# An antibody Fv against a YgjP-like metallopeptidase

We begin with an antibody Fv that sits across helices and loops of its target, a YgjP-like metallopeptidase domain-containing protein from Methanomicrobia.

Here is the target: MHQLVLIDEGKPLRLYRSSFEMNRACVGRGRETFIRWYREHARTILENRINRYKDRFAVQPTDLKVLDLKYRWGSCSQDGTLNFHWKTILAPMTVVDYIVVHEMAHLIEHNHTPEFWDLVGTVLSDYEKRKEWLERNGKYLDI

And here is our starting design: VH: QVQLQESGPGLVAPSQSLSITCTVSGFSLRFQQDNWVRQPPGKGLEWLGMIFSDGSALYNSALKSRLSISKDNSKSQVFLKMNSLHTDDTARYYCARQLKVSEDYWGQGTTVTVSS VL: DIVLTQSPASLSASVGETVTITCRASGNILIALAWYQQKQGKSPQLLVYYAENLVDGVPSRFSGSGSGTQYSLKINSLQPDDFGSYYCQHLLNFPLTFGGGTKLEIK

The two are predicted to dock like this:
Amino acid sequence: MHQLVLIDEGKPLRLYRSSFEMNRACVGRGRETFIRWYREHARTILENRINRYKDRFAVQPTDLKVLDLKYRWGSCSQDGTLNFHWKTILAPMTVVDYIVVHEMAHLIEHNHTPEFWDLVGTVLSDYEKRKEWLERNGKYLDI
Amino acid sequence: QVQLQESGPGLVAPSQSLSITCTVSGFSLRFQQDNWVRQPPGKGLEWLGMIFSDGSALYNSALKSRLSISKDNSKSQVFLKMNSLHTDDTARYYCARQLKVSEDYWGQGTTVTVSS
Amino acid sequence: DIVLTQSPASLSASVGETVTITCRASGNILIALAWYQQKQGKSPQLLVYYAENLVDGVPSRFSGSGSGTQYSLKINSLQPDDFGSYYCQHLLNFPLTFGGGTKLEIK
């Protein structure tokens, strides 16, 4: 949990020295301002996690999109675009890594076959623990 | 449209080094992957290595000690360097860019002959 | 490293015949296999990705199949333009090794 400090000038919102700084002009749209910030920063965080695992997968994604997905945390399109829910980054990073690796594995195996899970497990040997956390706690992730 | 062209030394003596430049024009991606592949005369294709958008590279394990792949994004160029050449390094050298799993682009290749 | 073994190394066939080229992997590569065609004096061209999907513009007389460690490329009703060399390549993990190739010659 970060503290919120109001400032008179600057960006609508930034995270600085463990505090959110919100421009006072944006307070009336506070939730929208936070959501926009999370969407922008989720892209950066997820790109960093993709790069962490890129040498574990021979097929690279073509693009990364951060969306308000219905009924899922991520998806992999036929063209190789990885899509993620913006709320993904609210999870522990170990769970974020699982979601990223799961979608990267779909660049190779489209279905949840035994081979798909073997691939995921080769990259993250404890993936079942991370998956269980997400199944149990995922619905509670919000700002 | 992506176009690639290799430029290399042609003839090189054993024990020397070769350097090949791949000049890439056209579309690029956030997560692009540029590969080097060689083909000795009358033989098959051999993957040499690749470079990611961020400049990190991976190599064929048998050749890793002699290979270096780098890039200059400002010139849209990718470089292959190979040290300690042998006559069996004689080959046609290709660069290739993969845009997605279903679409890649290859240069026409450049022949390097290693001979005394 | 995953080794890909293609067979046959060379094959002679007549226009109109049907041929099959195989690629065996030393380990499970799921469906992460591509097929390339290389005509004499030209660069390789991607034909098939993910074992069975044809690249746009590739004639439907080409078909890929397989999973696990066993893959094949079938060419029905060979045309003069189909003669050349064929290579499989895996895309599971690094290094991205190629098969040894199959040279398809006109009989």

H: and L: mark heavy- and light-chain residues, numbered sequentially along each chain, and target residues have no prefix. H:Phe31 lies against Glu47, Ile50, Pro61, Asp63 and Leu64, while H:Arg30 and H:Asp54 form salt bridges with Glu47 and Lys54, respectively. On the light side, L:Phe94 covers Asp55 and Ala58, and L:Leu30 meets the helix bearing Glu115 and Leu119.

Every structure and binding outcome here is a computational estimate, and none has been measured. Each variant is built on the best design so far, the incumbent, and compared with it.

## 1. H:F31W

H:F31W appears to improve predicted binding. In CDR-H1, tryptophan keeps the phenylalanine's contacts, reaches Gln60 and hydrogen-bonds to Asn51, although H:Ser56 loses its bond to Lys54. The indole offers a broader face and an NH donor, which probably explains the gain. We carry it forward.

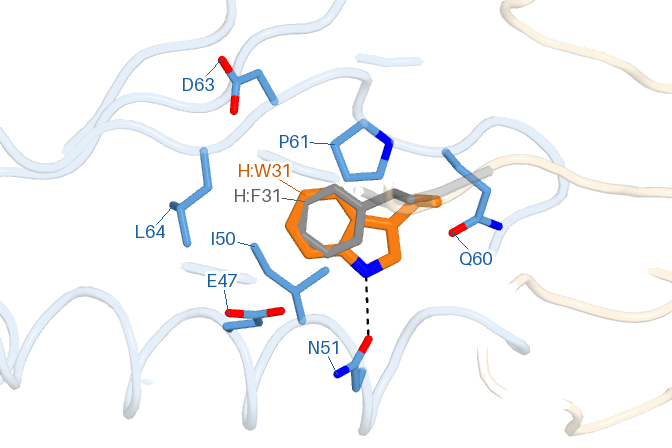
H:F31W beside Ile50, Asn51 and Pro61, with the old side chain gray, the new one orange and target residues blue. Throughout, dashed lines are the polar contacts of just the one model drawn; only those that persist from model to model count as bonds in the text.

## 2. L:Y50H

For L:Y50H, the computed result is a loss relative to the incumbent. This CDR-L2 tyrosine hydrogen-bonds to the Leu107 backbone, whereas the shorter histidine rests on Ile108 and bonds to that backbone instead. Elsewhere, the backbone bond between L:Leu92 and Ala58 disappears, so the cost may extend beyond the substituted site.

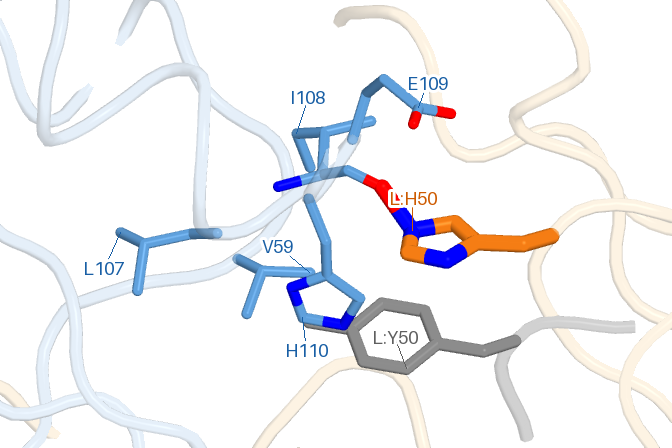
L:Y50H with Leu107, Ile108 and Glu109.

## 3. H:W31V

Swapping in H:W31V is expected to leave a far weaker binder. The antibody can no longer be placed reliably, so we have no new contacts to read. Presumably a small, branched valine cannot span the surface from Ile50 to Leu64, and its side chain offers Asn51 no hydrogen bond.

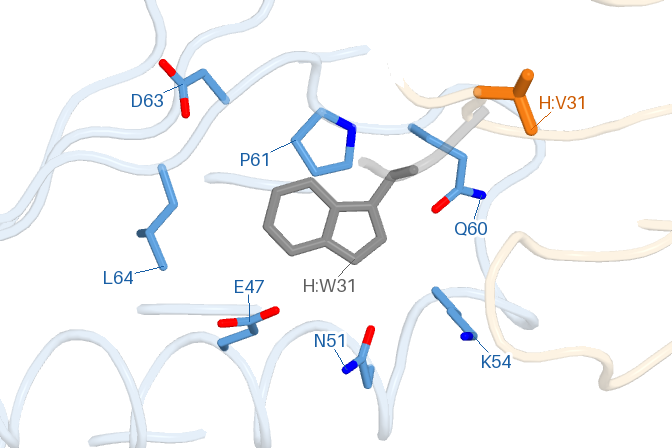
H:W31V laid onto the earlier pose, near Asn51, Pro61 and Leu64.

## 4. L:I31V

L:I31V appears to have no effect on predicted binding. Isoleucine in this CDR-L1 position only grazes Ile108, and so does valine, suggesting that the missing methyl group does little. We keep the isoleucine.

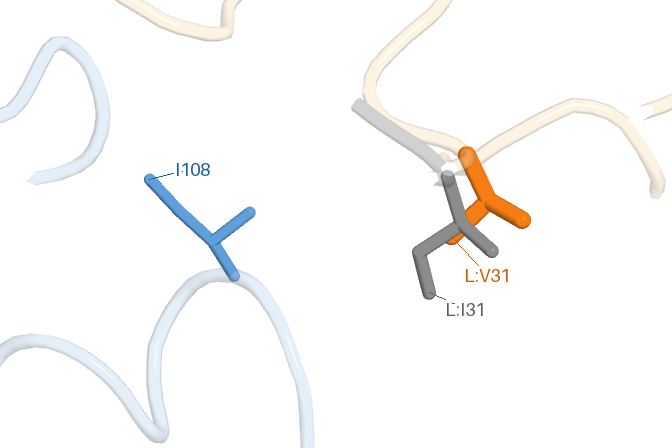
L:I31V next to Ile108.

## 5. L:F94R

When we examine L:F94R, modelled binding falls below the incumbent's. The CDR-L3 ring lies against Asp55 and Ala58, and arginine trades that packing for hydrogen bonds to the backbone of Asp55 and Phe57. The L:Leu92 bond to Ala58 also goes. Arginine is costly to pull out of water, and its new bonds may not repay that cost.

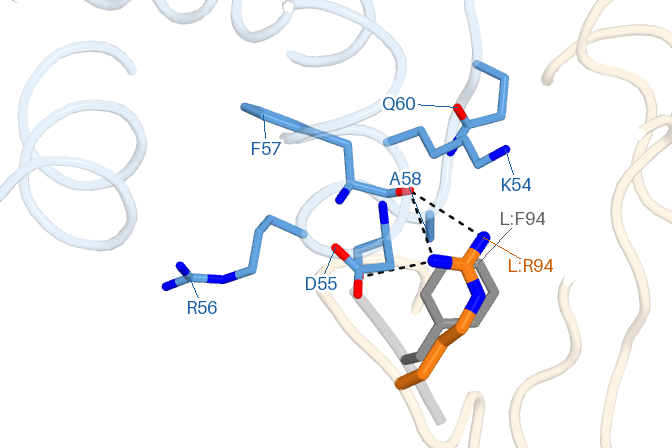
L:F94R with Asp55, Phe57 and Ala58.

## 6. H:F52Y, L:L91W and L:N93E

Together, H:F52Y, L:L91W and L:N93E are predicted to make a much weaker binder. No trustworthy arrangement of the complex emerges. In the incumbent, H:Phe52 covers Lys54, Asp55 and Gln60, while the two light-chain residues merely brush the region around Ala58. Added bulk or charge could disturb that fit, but we cannot single out a substitution.

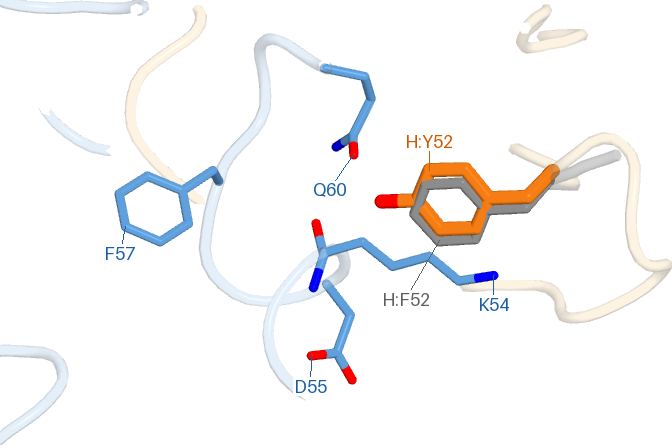
H:F52Y laid onto the earlier pose, beside Lys54, Asp55 and Gln60.

## 7. H:W31F, H:V101P and L:F94Y

H:W31F, H:V101P and L:F94Y appear to impair predicted binding. H:Pro101 still meets Val59, and L:Tyr94 still covers Asp55 and Ala58. H:Phe31, however, gives up Gln60 and the bond to Asn51. Our first variant isolates that difference, making the reversal a likely contributor.

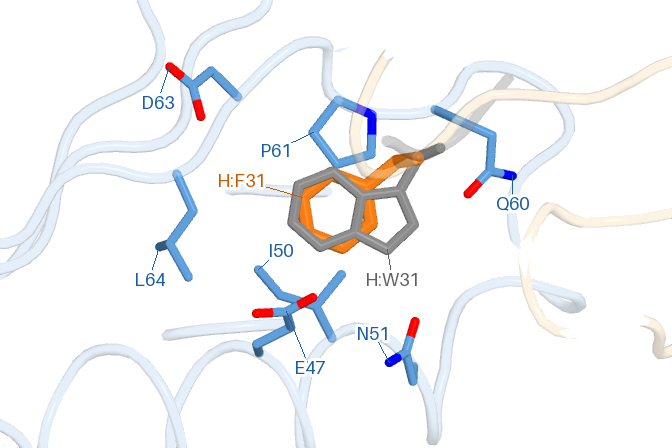
H:W31F with Asn51, Gln60 and Pro61.

## 8. H:W31I

For H:W31I, the computed result is a large loss of binding. As with valine, the antibody finds no dependable placement. Isoleucine is thoroughly hydrophobic, so we can infer that this patch asks for more than grease, most likely a flat aromatic face.

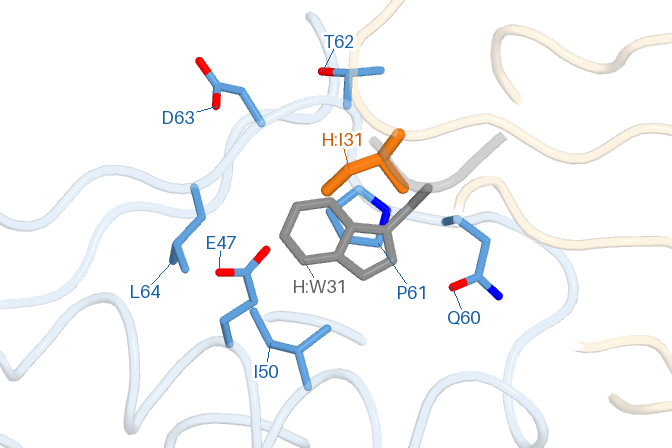
H:W31I among Ile50, Pro61 and Leu64.

## 9. L:L96F

Introducing L:L96F is expected to weaken binding. Leucine hardly reaches Ala58 from CDR-L3, and phenylalanine settles against it, but the whole antibody shifts. Some contacts form, including a bond from H:Gln33 to Gln60, while H:Leu58 leaves Asp55, H:Lys100 leaves Thr62 and L:Leu30 leaves Ile108. Closer local packing seems to cost the wider fit.

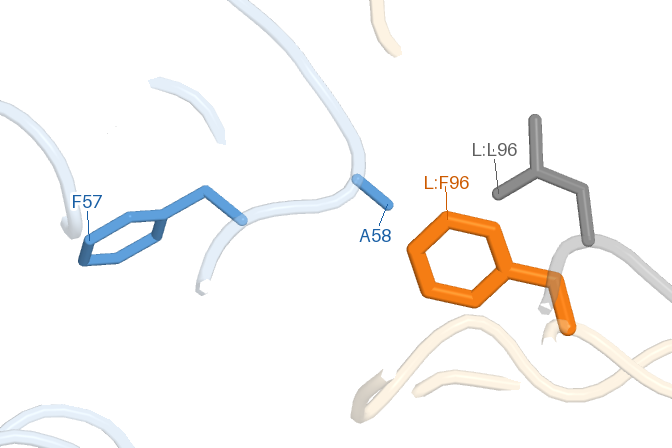
L:L96F beside Phe57 and Ala58.

## 10. H:K100T

H:K100T appears to strengthen modelled binding. In CDR-H3, lysine leans on Thr62, whereas threonine lies against Asp79. Elsewhere, H:Gln33 bonds to Gln60 and CDR-L1 gains contacts with Glu115 and Asp118, though the losses include L:Tyr50's bond to Leu107. A less flexible, uncharged side chain may seat the loop better. This becomes our incumbent.

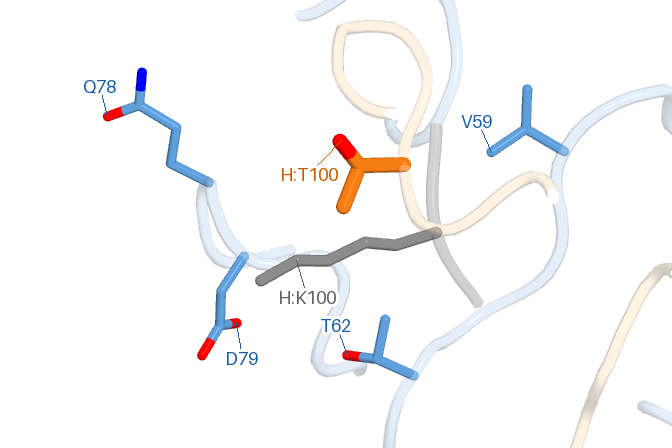
H:K100T with Thr62 and Asp79.

## 11. H:F52W

With H:F52W, predicted binding is on a par with the incumbent's. This CDR-H2 tryptophan keeps the packing against Lys54, Asp55 and Gln60 and adds a hydrogen bond to Gln60. But H:Gln33 loses its own bond there, and other contacts rearrange, so the changes may cancel. The incumbent stays.

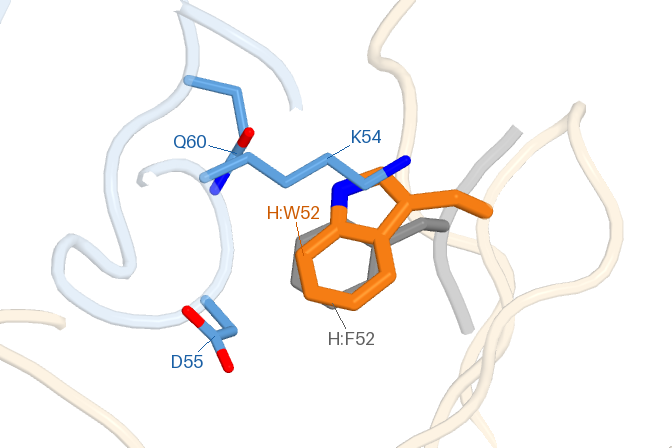
H:F52W against Lys54, Asp55 and Gln60.

## 12. H:T100P, L:L30R and L:L91R

Swapping in H:T100P, L:L30R and L:L91R is predicted to leave a far weaker binder. H:Pro100 exchanges Asp79 for Gln60, Pro61 and Thr62, and neighbouring H:Val101 loses Val59. L:Arg30 retains Leu119 but drops Glu115 and Asp118, forming no salt bridge with either. L:Arg91 loosens the contact with Ala58. Any of these could contribute.

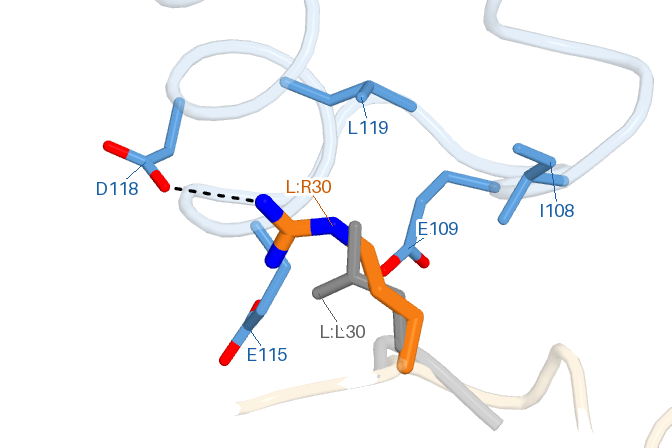
L:L30R near Glu115, Asp118 and Leu119, with the old binder laid onto the new pose.

## 13. H:F52W, H:T100W and L:L30H

H:F52W, H:T100W and L:L30H appear to improve computed binding. H:Trp100 keeps Asp79 and spreads across Val59, Thr62, Gly80 and Leu107. L:His30 holds Glu115 and Leu119, gives up Asp118 and hydrogen-bonds to Glu109. H:Trp52 again bonds to Gln60, and the bonds from H:Ser56 to Lys54 and L:Tyr50 to Leu107 return.

Since H:F52W alone is neutral, the gain plausibly involves the other substitutions, which we cannot separate. All three go forward.

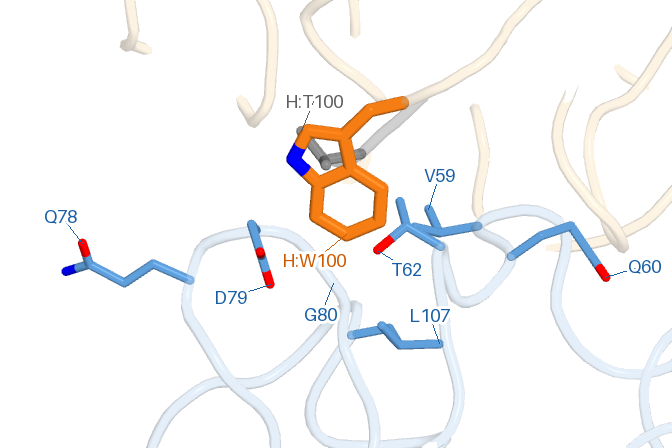
H:T100W among Val59, Thr62, Asp79, Gly80 and Leu107.

## 14. L:E52S, L:N93F and L:F94Y

For L:E52S, L:N93F and L:F94Y, the prediction is parity with the incumbent. Neither L:Glu52 nor its replacement steadily touches the target. L:Asn93 skims Arg56 and Ala58, whereas L:Phe93 reaches Leu119 and Thr122. L:Tyr94 preserves the ring's packing and bonds to Gln60. The contacts do not explain why these additions bring no gain, and we leave them behind.

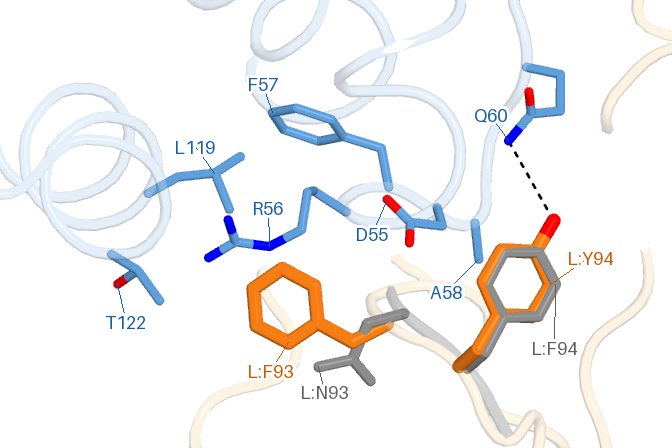
L:F94Y and L:N93F with Asp55, Gln60, Leu119 and Thr122.

## 15. H:L29W, L:L91F and L:F94N

Bringing in H:L29W, L:L91F and L:F94N is expected to weaken binding greatly. The variant enlarges H:Leu29, which rests on Thr62, and L:Leu91, which skirts Ala58, while removing the ring over Asp55 and Ala58. Crowding and lost packing are both plausible, but the complex is too uncertain to tell us.

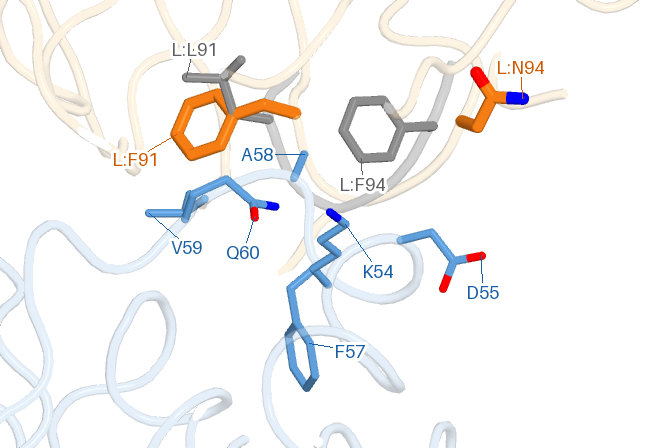
L:F94N and L:L91F laid onto the earlier pose, near Asp55, Ala58 and Val59.

## What this target wants

Our best design is variant 13, predicted to bind far better than the start, with a confidently modelled interface. Relative to the start, it carries H:F31W, H:F52W, H:K100W and L:L30H.

Here is its sequence: VH: QVQLQESGPGLVAPSQSLSITCTVSGFSLRWQQDNWVRQPPGKGLEWLGMIWSDGSALYNSALKSRLSISKDNSKSQVFLKMNSLHTDDTARYYCARQLWVSEDYWGQGTTVTVSS VL: DIVLTQSPASLSASVGETVTITCRASGNIHIALAWYQQKQGKSPQLLVYYAENLVDGVPSRFSGSGSGTQYSLKINSLQPDDFGSYYCQHLLNFPLTFGGGTKLEIK

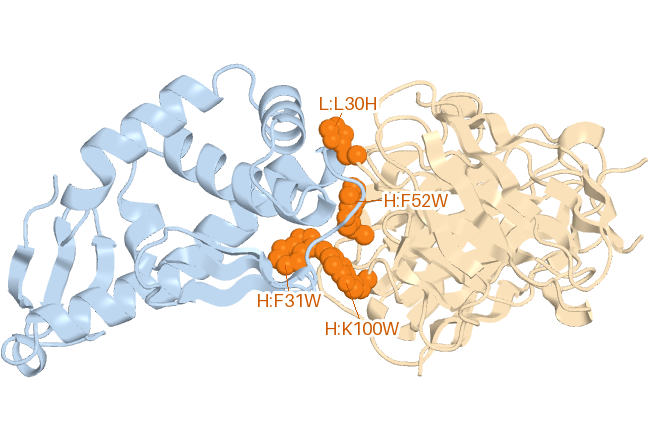
The final complex, with the target pale blue, the binder pale orange and side chains that differ from the start as orange spheres.

The predictions most clearly favor H:Trp31, a broad aromatic that covers Ile50, Pro61 and Leu64 while bonding to Asn51. They also favor H:Trp100, bridging Val59, Asp79 and Leu107, in combination with L:His30 at Glu109. At H:52, phenylalanine and tryptophan serve about equally.

Around that core, they favor keeping L:Tyr50 within reach of the Leu107 backbone and a ring at L:94 over Asp55 and Ala58. The salt bridges from H:Arg30 and H:Asp54 remain in the best design, though no variant tests them.

They disfavor branched aliphatic residues at H:31, histidine at L:50, arginine at L:94 and phenylalanine at L:96. Every variant enlarging L:Leu91 also fares much worse, though always alongside other substitutions. On this target, the predictions tend to favor a new hydrogen bond when the packing around it is preserved.